The starting design was a nanobody of 115 residues, modelled with all three of its binding loops against a HicA family toxin from a type II toxin-antitoxin system of the DPANN group.

Target sequence: MRLTPIDANRLVKVLGLIGYFPVRQRGSHLILENQQTRKITVVPMRGKDVGVGLLGMILKEVGLSKEEYHRLLVKV

Starting nanobody: QLQLVESGGGLVQAGGSMRLSCAASRNIIRLEMGWHRQAPGKQRELVAKIIGVITEYADSVKGRFTISRDNTKNTVYLQMNSLKVEDTAVYYCAAYSYSAARDYWGQGTQVTVSS

The two are predicted to dock like this:
């Protein structure tokens, strides 16, 4: 399945399902930390959607395959 | 299961202040906590929310209301200053769990602002 742009708030909820929680906001950037691994990822909240390129980078950073991502997306 | 119990509502004169409390039955440190309100004949609306240290307010209450949390007491507060008759509503405490993708709601507390 290919990636499409996603609403930033919806992406944050998907990341929540794999353990990421918003811990800080710096301007339009929401910083999330995985409670178990201590890994950090950043979601820009400005604008309407997170584009496919940045989405792909975030998914790779957090260790989600495209298949896993699409399964989680149904839940949020 | 998460239980939320609001307190602190009641009758207050316009221009006055009131503080609402929301006691949670478990740790709230990783929850998005918030206050919503519903006036008669209107839809429930977000008043304020807090995620860690990040806060967001409805335009109608900015500068007058302050949300805060005390994680050691599992309690969220709403300080309401410069109250107006239009702030009259039932106020609900809410929580969102990112890990469970689930909302939780309190039973609500009535706030009545008299002129």
């Amino acid at each position: 399945m290919r990636l499409t742009p996603i609403d930033a708030n919806r992406l944050v909820k998907v990341l929540g399902l794999i353990g990421y929680f918003p811990v800080r906001q710096r301007g339009s950037h929401l910083i999330l930390e995985n409670q178990q691994t201590r890994k950090i990822t950043v979601v820009p909240m400005r604008g309407k959607d997170v584009g496919v390129g940045l989405l792909g980078m975030i998914l790779k950073e957090v260790g989600l395959s495209k298949e896993e991502y699409h399964r989680l997306l149904v839940k949020v | 299961q998460l239980q939320l119990v609001e307190s602190g509502g009641g009758l207050v004169q316009a221009g006055g202040s009131m503080r609402l409390s929301c006691a949670a039955s478990r740790n709230i440190i990783r929850l998005e906590m918030g206050w919503h309100r519903q006036a008669p004949g209107k839809q429930r609306e977000l008043v304020a929310k807090i995620i860690g240290v990040i806060t967001e307010y409805a335009d109608s209450v900015k500068g007058r209301f302050t949300i805060s949390r005390d994680n050691t007491k599992n309690t969220v507060y709403l300080q309401m200053n410069s109250l107006k008759v239009e702030d009259t509503a039932v106020y609900y405490c809410a929580a969102y769990s990112y890990s469970a993708a689930r909302d939780y709601w309190g039973q609500g507390t009535q706030v009545t602002v008299s002129s």

All structures and binding outcomes described here were predicted by computation rather than measured. Residues are numbered sequentially along each chain, not by an antibody scheme.

In the binder's CDR1, Arg30 lay against target Phe21 and Gln35 and formed a hydrogen bond with the latter. CDR2 followed a target strand, with Ile51 on its Phe21 and Pro22 and Ile54 on its Arg24 and Gln25. In CDR3, Tyr96 rested on Lys13 of a target helix, while Tyr98 bridged helix and strand, meeting target Lys13, Gly16, Phe21 and Pro22.

The predicted outcome of changing binder isoleucine 29 to glutamate was a gain in binding. This CDR1 residue only grazed target Phe21, both before and after, so the contacts did not explain the gain, although a charged side chain may suit the edge of an interface better than a hydrophobic one. The variant became the current lead.

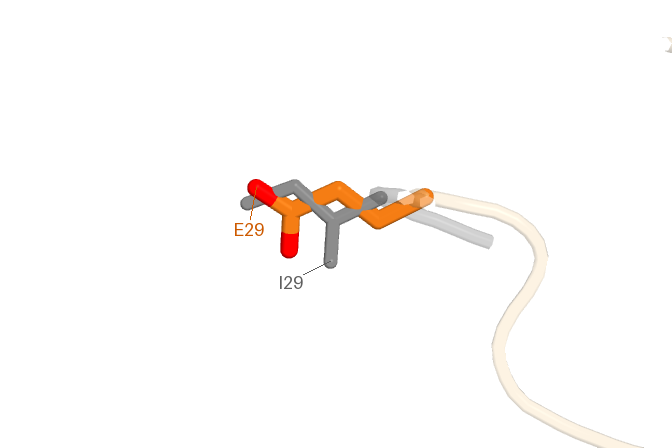
Isoleucine 29 to glutamate, with the old side chain gray and the new one orange; target residues, blue in close-ups, are too distant to appear here. The close-ups each come from a single predicted structure, whose polar contacts are dashed; the description keeps to bonds found in a majority of the models.

With serine 99 changed to tryptophan, modelled engagement of the target waned sharply. The CDR3 serine had made glancing contact with Gly16 and Leu17 of the target helix, and the variant could not be placed reliably. A bulky indole may have found no room there, and serine was kept.

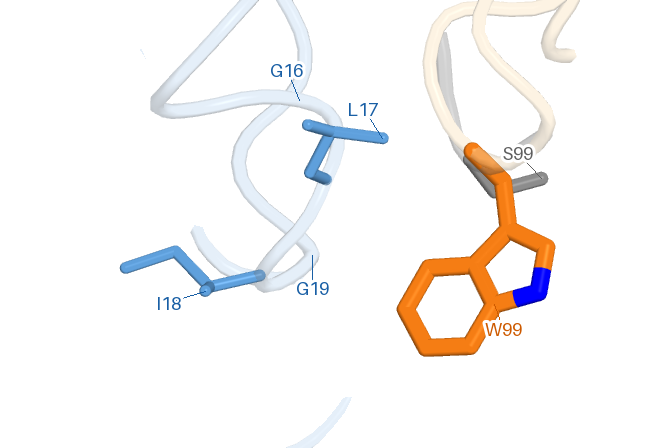
Serine 99 to tryptophan, beside target Gly16, Leu17, Ile18 and Gly19.

Given a change of arginine 30 to tyrosine, the nanobody was expected to bind far worse. Arginine had lain along target Phe21 and Gln35, whereas the variant had no dependable fit and was set aside. A rigid ring perhaps could not follow the path of the long, flexible side chain.

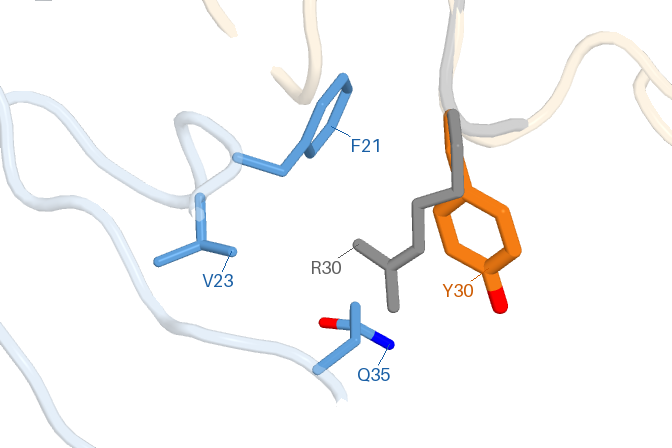
Arginine 30 to tyrosine, laid onto the lead's pose near target Phe21, Val23 and Gln35.

The arginine 30 to glutamine variant, modelled with the target, appeared a much weaker binder and was not retained. Its placement was uncertain. Glutamine is flexible and polar but shorter and uncharged, which suggested that the contact with target Phe21 and Gln35 depended on reach, positive charge or both.

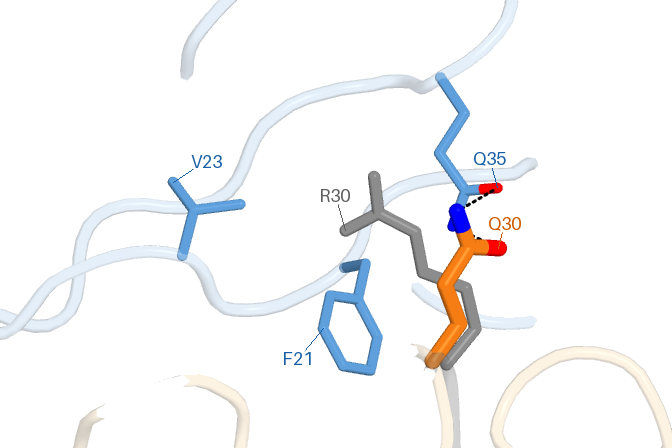
Arginine 30 to glutamine, with target Phe21, Val23 and Gln35.

According to the model, changing isoleucine 54 to alanine likely diminished binding greatly. The CDR2 isoleucine had leaned on target Arg24 and Gln25, and no convincing complex emerged without it. Those polar residues have nonpolar stems, which a lone methyl group probably could not cover, and the lead kept its isoleucine.

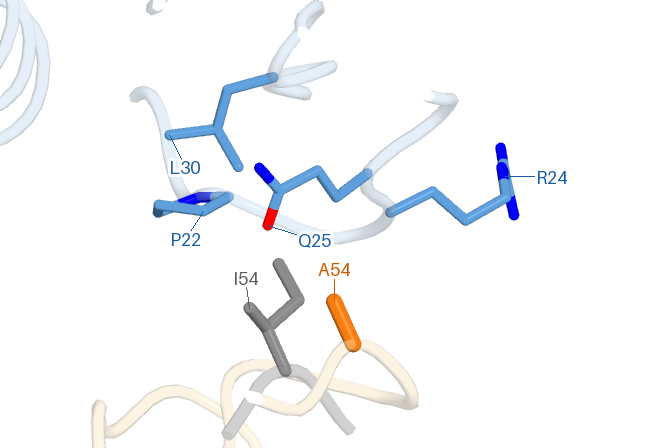
Isoleucine 54 to alanine, with target Pro22, Arg24, Gln25 and Leu30.

The computed result of changing alanine 101 to lysine was a large loss of binding. The CDR3 alanine had brushed target Leu17, Lys75 and Val76, and the variant, which was dropped, found no settled position. Lysine may have crowded this corner, and repulsion from target Lys75 could have added to the cost.

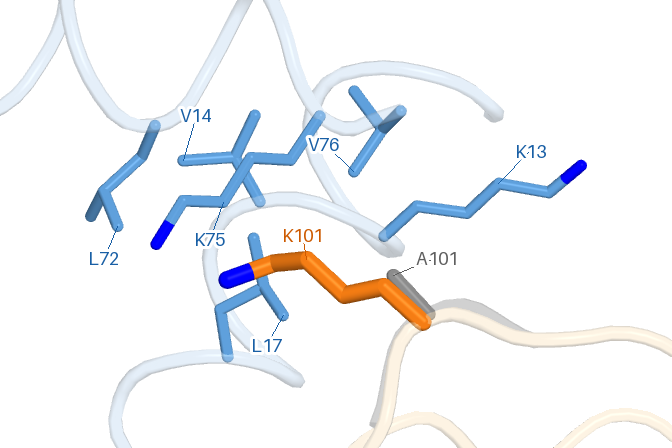
Alanine 101 to lysine, superimposed on the lead's pose among target Lys13, Leu17, Lys75 and Val76.

Predicted engagement fell steeply on changing tyrosine 96 to glutamate. The ring had rested on target Lys13, with which glutamate could in principle form a salt bridge, yet no reliable arrangement was obtained. A broad surface against the lysine's hydrocarbon chain seemed to matter more than an opposite charge, and tyrosine stayed.

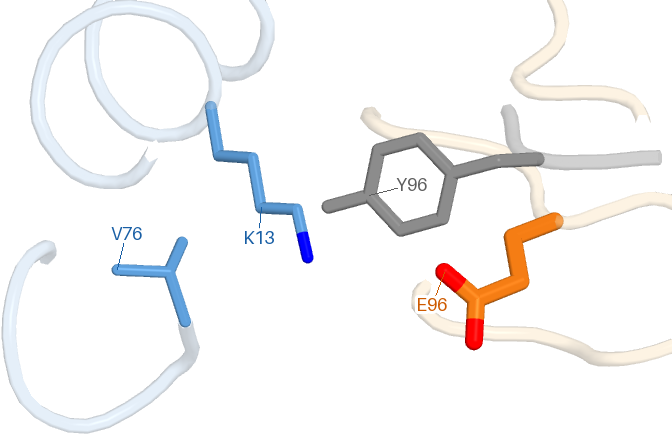
Tyrosine 96 to glutamate, near target Lys13 and Val76.

With tyrosine 96 changed to asparagine, the binder was expected to hold the target far less well. Its position was again unresolved, and the current lead stood. Since a neutral replacement also fared badly, loss of the ring against target Lys13 was a likelier common cause than charge.

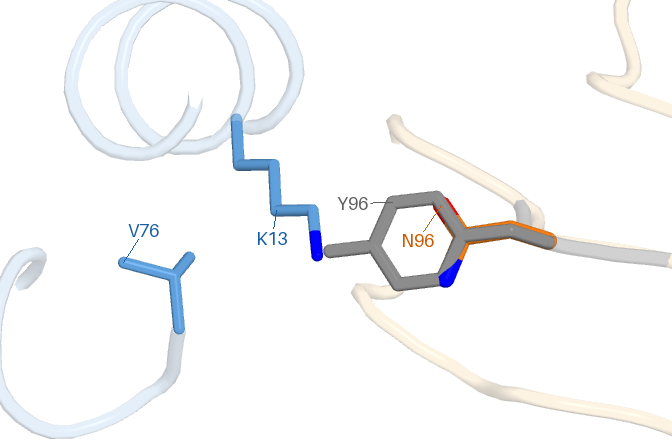
Tyrosine 96 to asparagine, placed in the lead's pose beside target Lys13 and Val76.

In the model, the arginine 30 to aspartate variant seemed a far weaker binder and was discarded. No trustworthy contacts replaced those with target Phe21 and Gln35. Aspartate both shortened the side chain and reversed its charge, and a carboxylate is a poor partner for the electron-rich face of a phenyl ring.

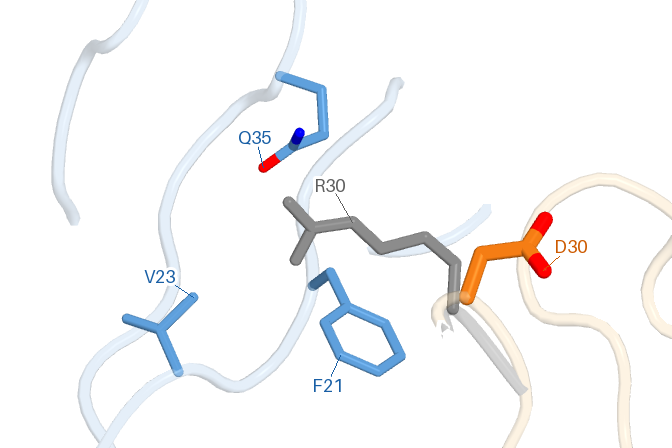
Arginine 30 to aspartate, overlaid on the lead's pose with target Phe21, Val23 and Gln35.

The prediction for changing isoleucine 51 to valine was that it likely enhanced binding. Valine, one carbon smaller but still branched and hydrophobic, preserved the CDR2 contacts with target Phe21 and Pro22. Elsewhere, binder Tyr98 lost its contact with target Lys13. The smaller residue may have let the loops settle differently, though the contacts alone did not account for the gain. This variant, carrying Glu29 and Val51, became the current lead.

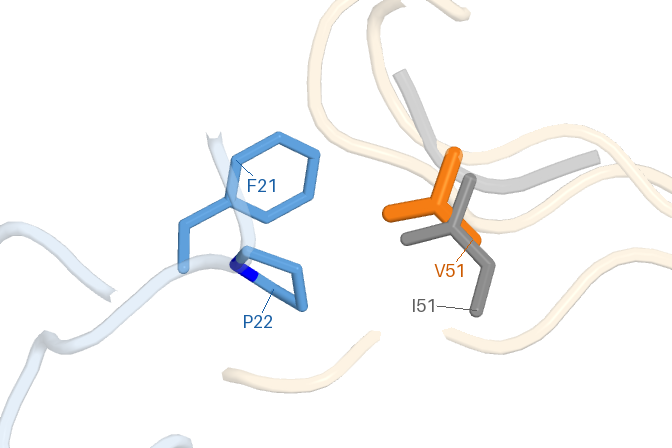
Isoleucine 51 to valine, with target Phe21 and Pro22.

The outcome of changing tyrosine 98 to arginine was a large predicted loss of binding. In the current lead, this tyrosine spanned Val12 and Gly16 of the target helix and Phe21 and Pro22 of the strand. The variant lacked a credible binding mode, plausibly because a charged group suited this nonpolar patch poorly, and it was not kept.

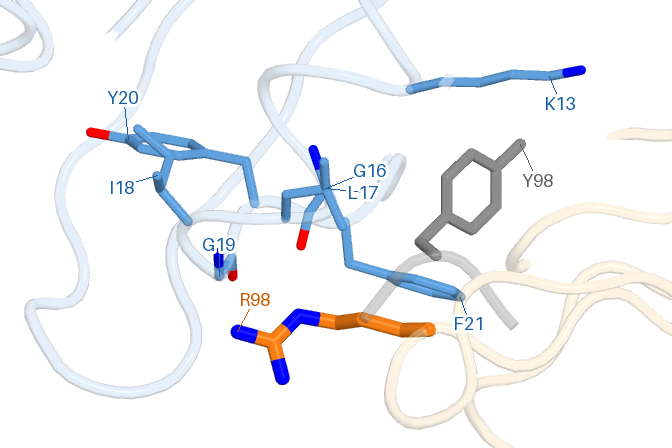
Tyrosine 98 to arginine, laid onto the lead's pose near target Lys13, Gly16, Tyr20 and Phe21.

Computed engagement dropped markedly when leucine 31 was changed to arginine. This CDR1 leucine had only skimmed target Phe21, so lost contact hardly explained why the variant could not be positioned. Leucine, which was retained, may have supported the shape of the loop, or arginine may have intruded on the interface.

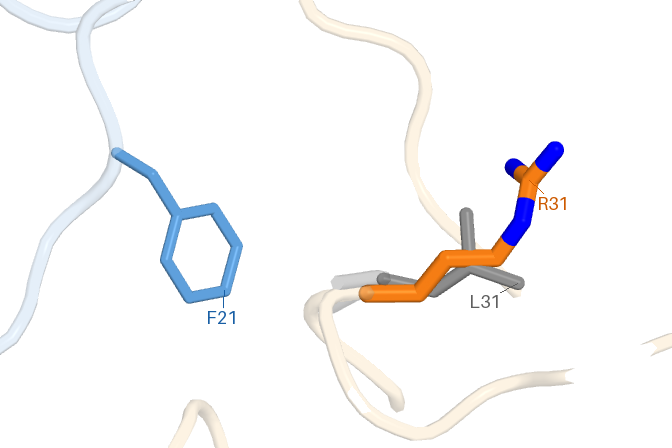
Leucine 31 to arginine, superimposed on the lead's pose beside target Phe21.

Given a change of arginine 30 to glutamate, the current lead was predicted to bind much worse, and it was left as it stood. Arginine's steady contact was by then with target Phe21 alone, yet replacing it left the complex ill defined. Glutamate's extra length did not avert the loss seen with aspartate, consistent with a preference for a cation beside the aromatic ring.

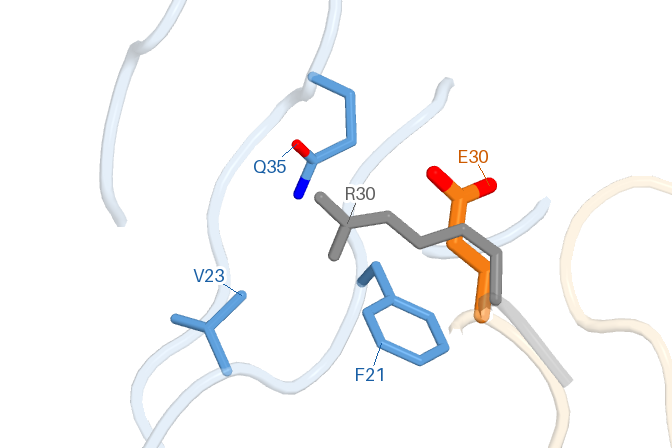
Arginine 30 to glutamate, with target Phe21, Val23 and Gln35.

The arginine 30 to tyrosine variant, now modelled with Val51 present, again looked a far weaker binder. It had no assured position on the target and was set aside. In neither background did an aromatic ring appear able to stand in for arginine against target Phe21.

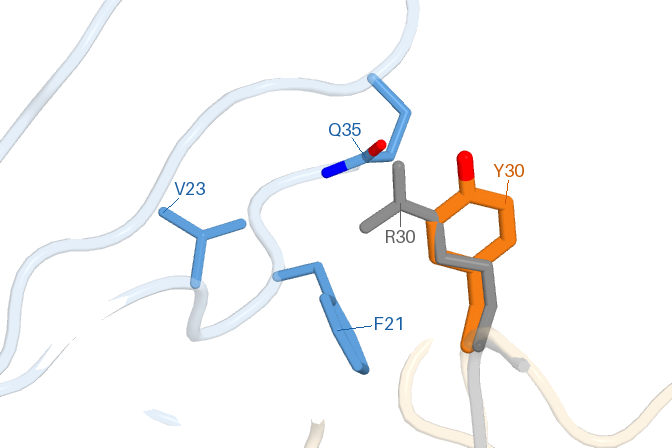
Arginine 30 to tyrosine, alongside target Phe21, Val23 and Gln35.

By the model's account, changing alanine 101 to histidine likely weakened binding severely. In the current lead the alanine sat directly against target Leu17, whereas the variant's contacts could not be established. The larger, more polar imidazole probably fitted poorly where a methyl group had sufficed, and alanine remained.

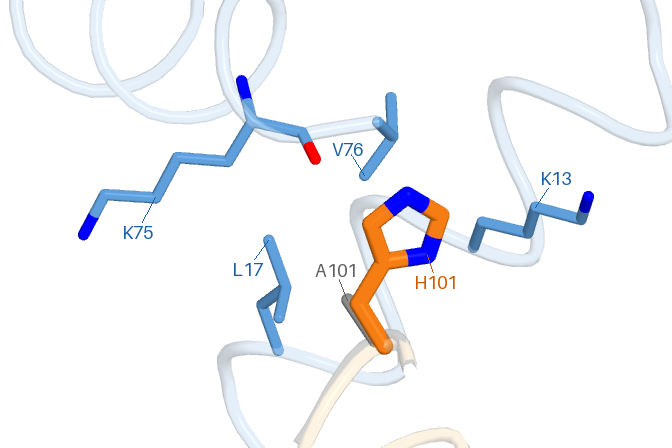
Alanine 101 to histidine, among target Lys13, Leu17, Lys75 and Val76.

Changing tyrosine 98 to glutamine resulted in a heavy loss of predicted binding, and the change was not adopted. No reliable interface remained once the ring was taken from target Val12, Gly16, Phe21 and Pro22. Because neutral glutamine shared arginine's fate, the missing aromatic surface was the simpler explanation for both.

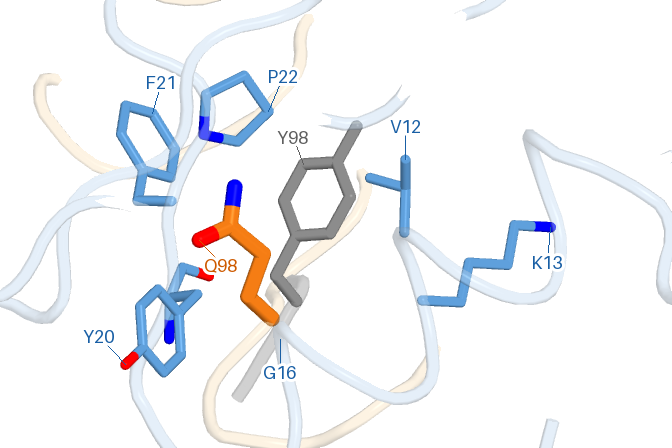
Tyrosine 98 to glutamine, placed in the lead's pose with target Val12, Gly16, Phe21 and Pro22.

Engagement by the alanine 101 to tyrosine variant declined greatly in the model, leaving the current lead unchanged. Alanine's contact with target Leu17 gave way to an uncertain placement. Lysine, histidine and tyrosine differ in chemistry but are all much larger than alanine, which pointed to limited space.

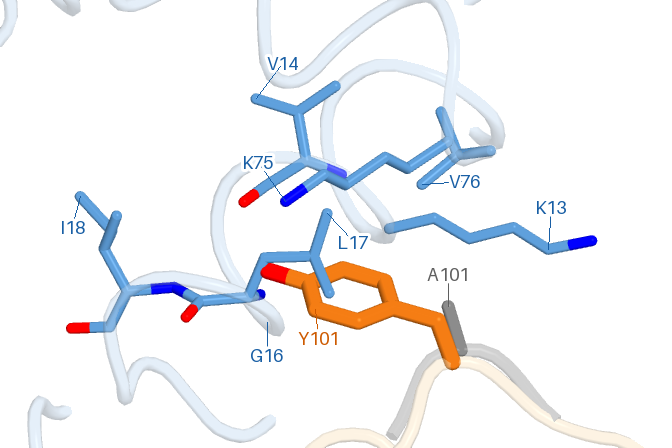
Alanine 101 to tyrosine, overlaid on the lead's pose near target Lys13, Leu17, Lys75 and Val76.

With serine 97 changed to aspartate, the nanobody was expected to bind better. Neither residue made lasting contact with the target, so the contacts offered no direct explanation. Lying between binder Tyr96 and Tyr98, aspartate may have favored a CDR3 shape that presented both rings well. The change was carried forward.

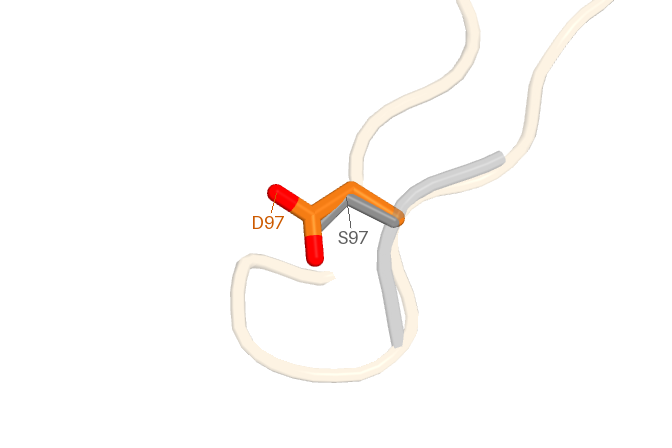
Serine 97 to aspartate, with no target residue near enough to be drawn.

The best design overall thus combined isoleucine 29 to glutamate, isoleucine 51 to valine and serine 97 to aspartate. It was predicted to bind far better than the starting nanobody, although its interface was modelled with only moderate confidence.

Final nanobody: QLQLVESGGGLVQAGGSMRLSCAASRNIERLEMGWHRQAPGKQRELVAKIVGVITEYADSVKGRFTISRDNTKNTVYLQMNSLKVEDTAVYYCAAYDYSAARDYWGQGTQVTVSS

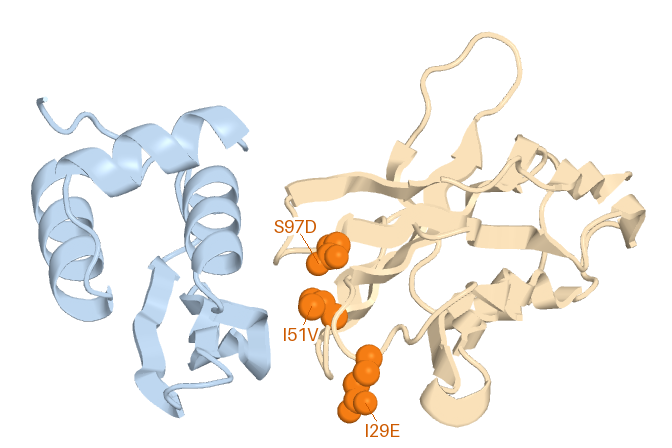
The whole final complex, with the target pale blue, the binder pale orange and the changed side chains Glu29, Val51 and Asp97 as orange spheres.

Taken together, the predictions favored a binder that covered target Phe21 and Pro22 and the neighboring helix. In CDR1 they favored arginine at position 30, against target Phe21 and Gln35. In CDR2 they favored branched hydrophobic residues, with valine at 51 on target Phe21 and Pro22 and isoleucine at 54 along target Pro22, Arg24 and Gln25. In CDR3 they favored tyrosine at 96 on target Lys13, tyrosine at 98 across target Val12, Lys13, Gly16, Phe21 and Pro22, and a small alanine at 101 against target Leu17.

They disfavored large side chains at binder positions 99 and 101, truncation at 54, arginine at 31, polar nonaromatic replacements for either tyrosine, and acidic, amide or aromatic replacements for Arg30. Acidic residues were favored at positions 29 and 97, which had little or no contact with the target, while at the main contacts the only predicted gain came from a small trim that preserved the side chain's chemistry.